The starting design is a 93-residue, three-helix minibinder that lies against an antitoxin from the Microgenomates group, mainly through its third helix.

Target sequence: MKNQRIIRDPKIMLGKAVITGTRITVEQILRLLAQGQTVEEILHNFPYLKREDIKAAIKYAHEVITEEEVYYFDEKDFNKIRKIYS

Starting design: GILARRARKAKKRFRITYRKLKRLMRKNGVSEEIKELAREVKKEAEKIMKTLEKVKDDDIAQIIAIVELNESIRTLIDLIIIIYKEAKKKKKQ

Here is the predicted structure of the unmutated complex.
Amino acid sequence: MKNQRIIRDPKIMLGKAVITGTRITVEQILRLLAQGQTVEEILHNFPYLKREDIKAAIKYAHEVITEEEVYYFDEKDFNKIRKIYS
Amino acid sequence: GILARRARKAKKRFRITYRKLKRLMRKNGVSEEIKELAREVKKEAEKIMKTLEKVKDDDIAQIIAIVELNESIRTLIDLIIIIYKEAKKKKKQ
Repeated sequence: MKNQRIIRDPKIMLGKAVITGTRITVEQILRLLAQGQTVEEILHNFPYLKREDIKAAIKYAHEVITEEEVYYFDEKDFNKIRKIYS
Repeated sequence: GILARRARKAKKRFRITYRKLKRLMRKNGVSEEIKELAREVKKEAEKIMKTLEKVKDDDIAQIIAIVELNESIRTLIDLIIIIYKEAKKKKKQ
């Protein structure tokens, strides 16, 4: 149940993804990497993070940027609501 | 290029999804919390879209902004699902 390293709640931070148990967003991790920081530097500056958290952030970003699924909403058949990500 | 196409696609998906959310909010009684979240997501997405125009020459900044915009779409979809579930409960009562 609490195995997820990335968590979203639409009522918290407008649904921005964060590392579980922290306020560090996936976007923040991406920005640090883009600025040239190594994984080791990020872990040094954020000692509560694990290497797997950074991996999870990258996996999440890849899933999000490649998302192209069409949502189908049928008011007469609510069972046809489909999740974009799986 | 590829990033420009993904940015255009994400912008279109946001607009289409937001229109569906607005239609659902008009047809159903939704809480002020949901209305406020929808307004805030729209404001955030508009900022992201402006950022995309400013960073056309910066591939990494574009990638990050596209991720952020697709996250905003995920939040709109979460709100749509919430509205659908509440409407389903009311119709079964």

Helix 3 sets hydrophobic side chains against target Leu30, Ala61, Val64 and Ile65, and polar ones against target Arg8, Ala17 and Tyr60. Helix 2 covers the target loop bearing Lys11, Leu14 and Lys16, while helix 1 reaches target Ile65 and Phe73. Every structure and effect described here is computed rather than measured. Each mutant derives from the template, the best design so far, and residues are the binder's unless assigned to the target.

The first mutant has leucine in place of Lys9, which lacks a steady contact, tryptophan in place of Glu44, which pairs with target Lys16, and tyrosine in place of Glu68, beside target Glu27. The changes leave the predicted hold looser than the template's. Both rings meet target Lys16, but the salt bridge and Arg6's hydrogen bond disappear, perhaps outweighing the added packing.

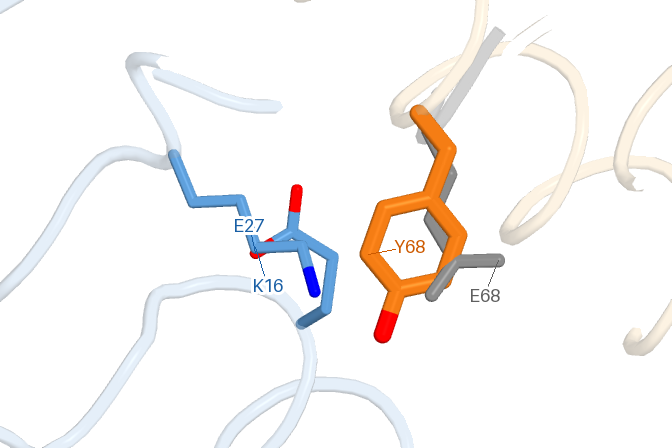
Tyrosine (new, orange) in place of Glu68 (old, gray), with target Lys16 and Glu27 (blue). These views use one predicted model apiece and draw its polar contacts as dashes; the description keeps to bonds found in a majority of the models.

Glutamine in place of Glu44 comes with threonine in place of Ile66, which touches target Ile65. The pair has a neutral influence on modelled binding. Gln44 still covers target Leu14 without the salt bridge, suggesting that this bridge is dispensable.

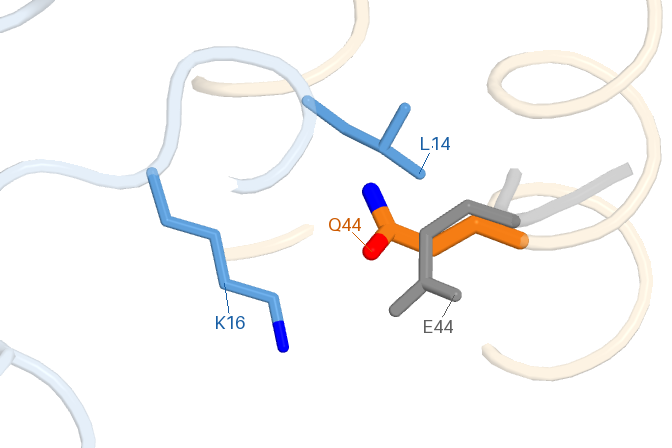
Glutamine in place of Glu44, with target Leu14 and Lys16.

Histidine in place of Lys20, on target Phe73, joins glutamine in place of Glu68 and arginine in place of Glu71, which hydrogen-bonds to target Ala17 and Tyr60. The model expects binding to fall sharply. No reliable pose emerges, so contacts offer no explanation, although arginine could not accept hydrogen bonds as Glu71 does.

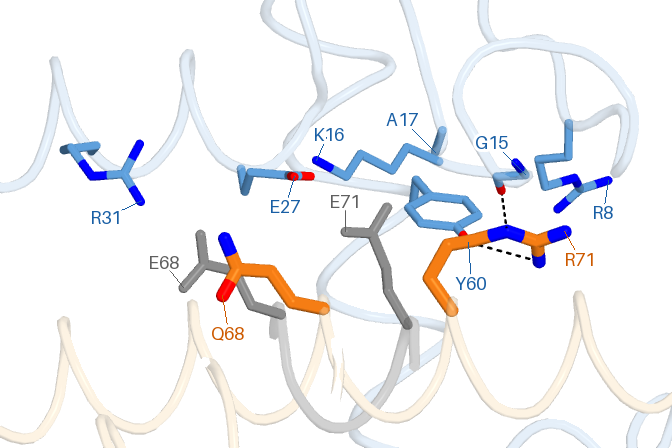
Arginine in place of Glu71 and glutamine in place of Glu68, with target Ala17, Glu27 and Tyr60.

Another mutant has alanine in place of Ile60, on target Ala34, and arginine in place of Tyr84, on target Phe78 and Ile81. We would expect binding on par with the template's. Ala60 only grazes its partner and Arg84 retains target Phe78, so the lost packing seems to matter little here.

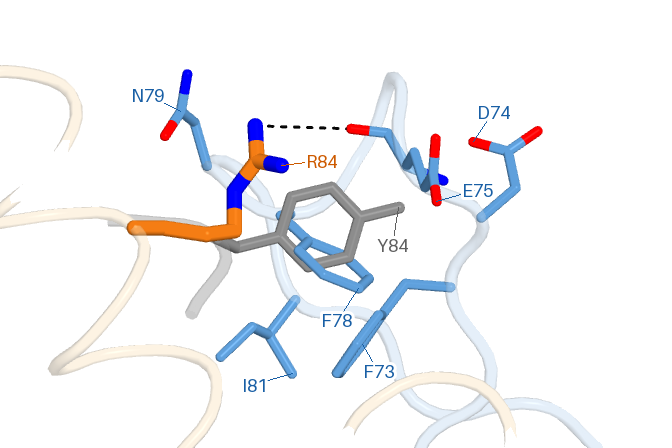
Arginine in place of Tyr84, with target Phe78 and Ile81.

Aspartate in place of Glu71 and methionine in place of Arg74 alter two hydrogen-bond partners of target Tyr60. They leave the predicted hold tighter, and this mutant becomes the template. Asp71 keeps its predecessor's hydrogen bonds and adds contact with target Lys16, while Met74 rests on target Arg8 as arginine did. A snugger acid or relief of repulsion between arginines could be responsible.

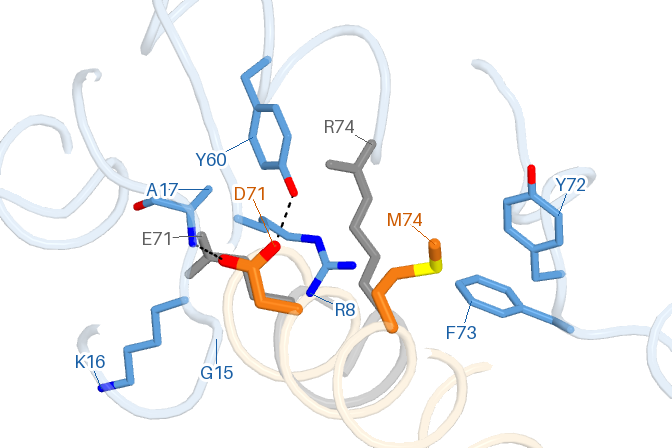
Aspartate in place of Glu71 and methionine in place of Arg74, with target Arg8, Lys16, Ala17 and Tyr60.

Valine in place of Ile66 accompanies phenylalanine in place of Tyr84, now on target Ile81, Arg82 and Tyr85, and leucine in place of Lys88, which grazes target Tyr85. Together they disfavor predicted binding. Val66 retains target Ile65, but Phe84 keeps only target Ile81 and Leu88 finds no steady partner, suggesting thinner packing at this end.

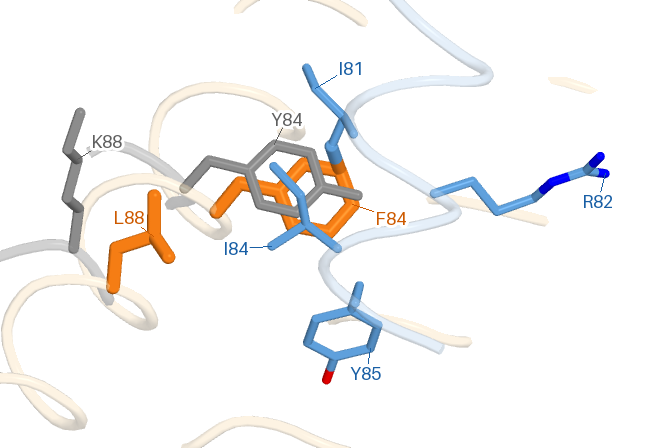
Phenylalanine in place of Tyr84 and leucine in place of Lys88, with target Ile81, Arg82 and Tyr85.

Proline in place of Lys20, now on target Phe78, is combined with aspartate in place of Glu44 and threonine in place of Ile63, on target Ile65. The model expects binding to hold. Pro20 meets target Phe73, Asp44 keeps the salt bridge and Thr63 keeps its partner. New contacts from Arg23 and Leu24 may offset proline's usual cost to a helix.

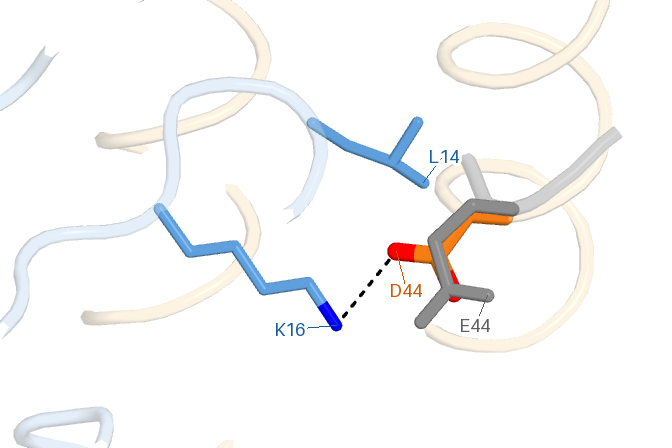
Aspartate in place of Glu44, with target Leu14 and Lys16.

Next come phenylalanine in place of Val41, which skims target Leu14, and glutamine in place of Tyr84. We would expect weaker binding than the template's. Phe41 reaches target Pro10 and Leu14, but Leu37, Glu40 and Thr75 lose contacts there, possibly through crowding. Gln84 also trades the tyrosine's partners for target Phe78 alone.

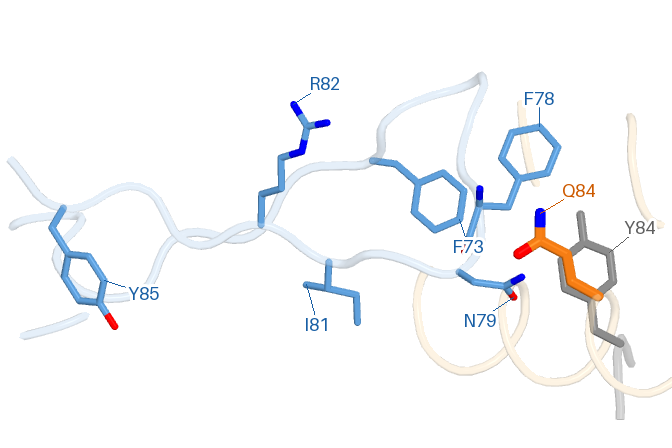
Glutamine in place of Tyr84, with target Phe78, Ile81, Arg82 and Tyr85.

Methionine in place of Leu37, on target Pro10 and Leu14, joins aspartate in place of Glu68, now paired with target Lys16 and Arg31, and glutamate in place of Asp78, paired with target Arg8. The modelled hold becomes looser. Met37 shifts toward target Lys11 and both acids lose their salt bridges, suggesting that length matters as well as charge.

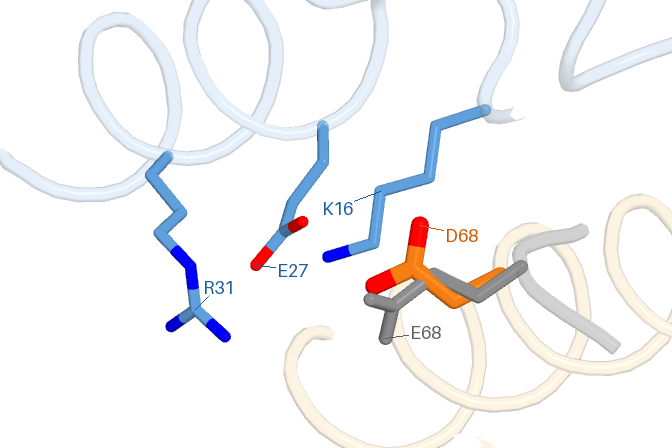
Aspartate in place of Glu68, with target Lys16, Glu27 and Arg31.

One mutant puts tyrosine in place of each of Arg6, which hydrogen-bonds to the backbone of target Ile65, the salt-bridging Glu68, and the peripheral Lys88. This disfavors computed binding. The rings find target Ile65, Lys16 and Tyr85, respectively, but probably do not repay the loss of Glu68's salt bridges.

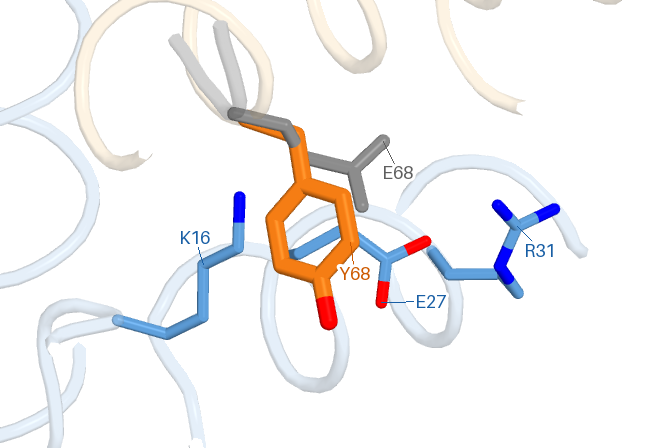
Tyrosine in place of Glu68, with target Lys16, Glu27 and Arg31.

Arginine in place of Glu44 reverses the charge facing target Lys16, and leucine in place of Ile73 alters a marginal contact with target Phe73. The model expects binding to stay level. Leu73 has no steady partner, while Arg44 keeps its packing and hydrogen-bonds to the backbone of target Met13, perhaps balancing the repulsion.

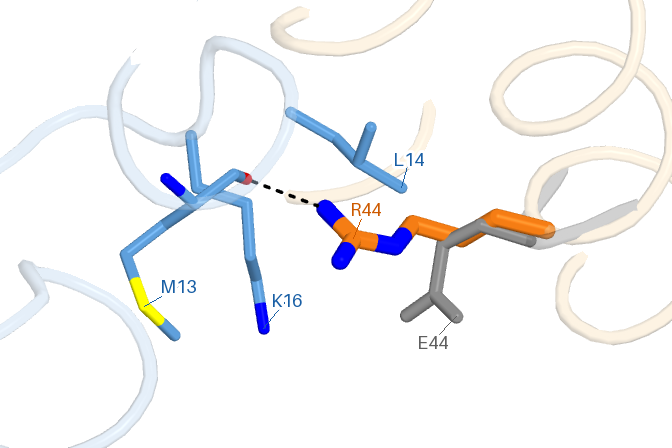
Arginine in place of Glu44, with target Met13, Leu14 and Lys16.

Lysine in place of Leu3, on target Ile65, comes with changes to two salt-bridging acids: aspartate in place of Glu68 and threonine in place of Asp78. We would expect binding weaker than the template's. Lys3 disengages, Asp68 pairs with target Lys16 but not Arg31, and Thr78 cannot form the salt bridge to target Arg8. Any of these losses could contribute.

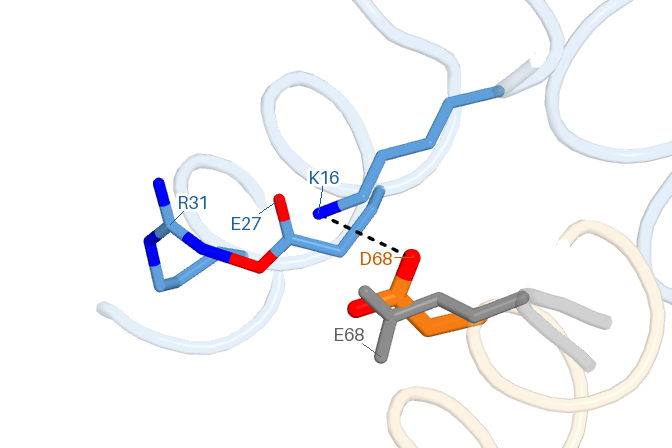
Aspartate in place of Glu68, with target Lys16, Glu27 and Arg31.

Methionine in place of Arg6, the backbone partner of target Ile65, is paired with lysine in place of Ala10, which lacks a steady contact. They leave the predicted hold as it was. Met6 rests against target Ile65 and several residues gain contact with target Tyr71, plausibly compensating for the missing hydrogen bond.

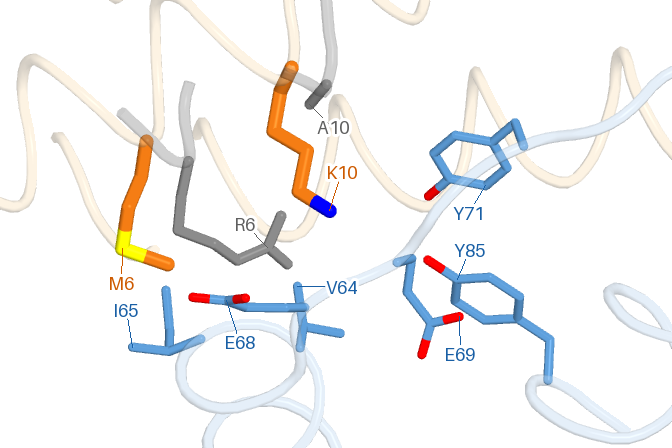
Methionine in place of Arg6 and lysine in place of Ala10, with target Ile65 and Tyr71.

Tyrosine in place of Ala10 accompanies tryptophan in place of both Glu33, paired with target Lys11, and Ile64, seated on target Glu27, Leu30 and Arg31. The combination strongly disfavors predicted binding. Tyr10 gains a hydrogen bond to target Val64, but Trp33 forfeits the salt bridge and Trp64 loses target Leu30, perhaps being too bulky for that site.

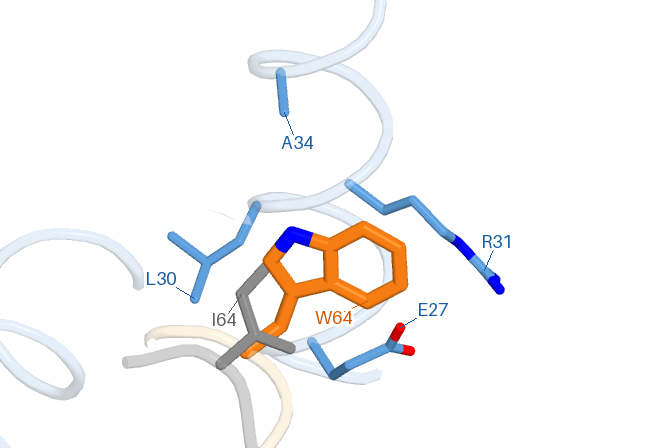
Tryptophan in place of Ile64, with target Glu27, Leu30 and Arg31.

Phenylalanine in place of Ile63, on target Ile65, joins leucine in place of Val67, on target Tyr60, Ala61 and Val64, and methionine in place of Tyr84. The model expects binding to fall steeply. Phe63 and Leu67 retain their partners, but Asp71 loses its packing against target Tyr60, and Met84 keeps only target Arg82. The larger central side chains may wedge the helices apart.

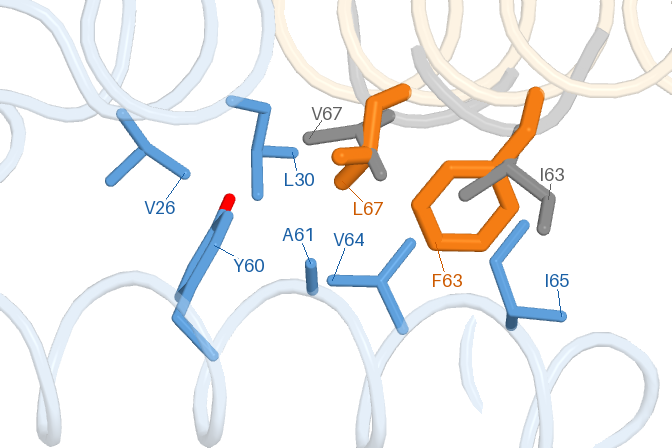
Leucine in place of Val67 and phenylalanine in place of Ile63, with target Tyr60, Ala61, Val64 and Ile65.

Lysine in place of Arg6 is combined with alanine in place of Glu68 and proline in place of Asn70, which touches target Val64. We would expect binding far weaker than the template's. Lys6 hydrogen-bonds to target Ile65 and Glu67, so the likelier causes are the salt bridges lost with Glu68 and a proline distorting helix 3.

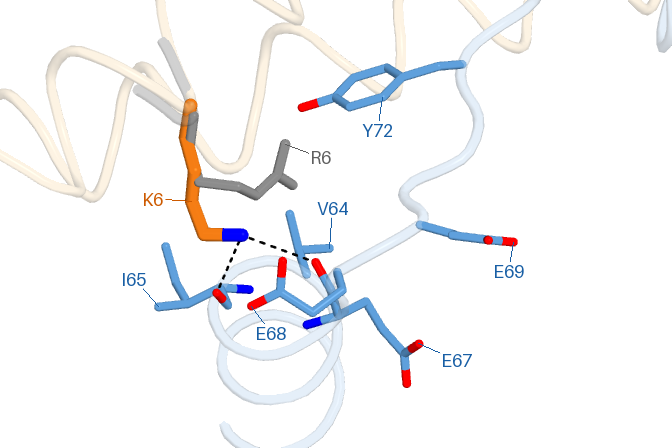
Lysine in place of Arg6, with target Ile65 and Glu67.

Lysine in place of Arg6 also appears with glutamate in place of Lys9, now hydrogen-bonded to the backbone of target Glu68, and alanine in place of Ile60, which skims target Ala34. These changes leave the predicted hold tighter, and the mutant becomes the template. Lys6 bonds to the backbone of target Ile65 and Glu67, while Glu9 and Ala60 make only glancing contacts. The extra bond may help when helix 3 is undisturbed, but no change is tested alone.

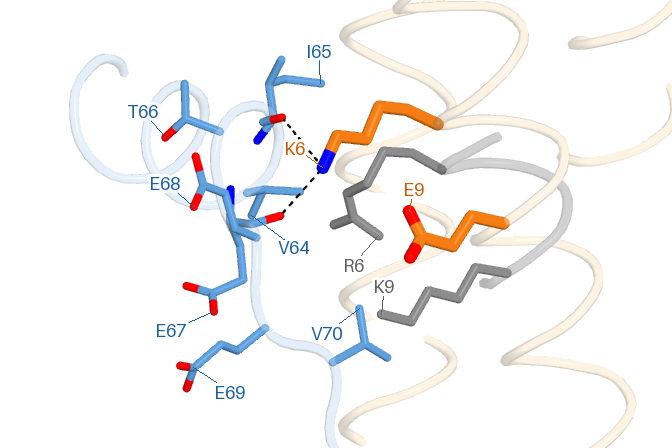
Lysine in place of Arg6 and glutamate in place of Lys9, with target Ile65, Glu67, Glu68 and Val70.

Isoleucine in place of Arg13, on target Val70 and Tyr72, joins glutamine in place of Glu33, now grazing target Lys11, and aspartate in place of Glu44. Their influence on modelled binding is neutral. Ile13 and Gln33 largely disengage while Asp44 keeps the salt bridge, suggesting that the lost contacts are peripheral.

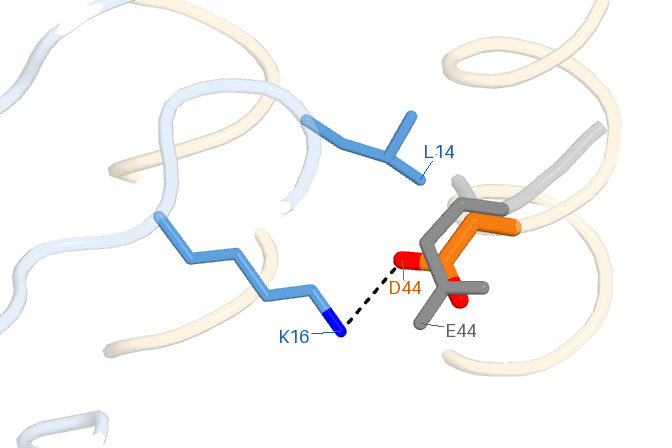
Aspartate in place of Glu44, with target Leu14 and Lys16.

The best design overall carries forward Lys6, Glu9, Ala60, Asp71 and Met74, and is predicted to bind far better than the starting design.

Final design: GILARKAREAKKRFRITYRKLKRLMRKNGVSEEIKELAREVKKEAEKIMKTLEKVKDDDAAQIIAIVELNDSIMTLIDLIIIIYKEAKKKKKQ

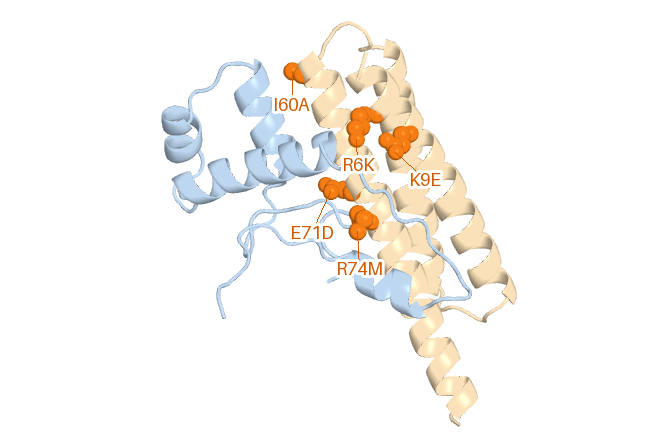
The final complex, with the target pale blue, the binder pale orange and side chains that differ from the start as orange spheres.

The predictions favor an interface carried by helix 3, although combined changes make each position's role an inference. Compact side chains suit Ile63, Ile64 and Val67, which face the target helices around Leu30 and Ala61. The polar side favors Asp71 for hydrogen bonds to target Ala17 and Tyr60, uncharged Met74 beside target Arg8, Asp78 paired with that arginine, and Glu68 reaching target Lys16. At the edges, the best design has Lys6 bonded to the target backbone and Tyr84 against target Phe78, while position 44 accepts varied polar side chains that cover target Leu14.

The predictions argue against added bulk at positions 63, 64 and 67, proline at 70, arginine at 71, and replacing Asp78. They also favor keeping Glu68: despite its nearness to the like charge of target Glu27, every mutant that replaces it is expected to bind more weakly.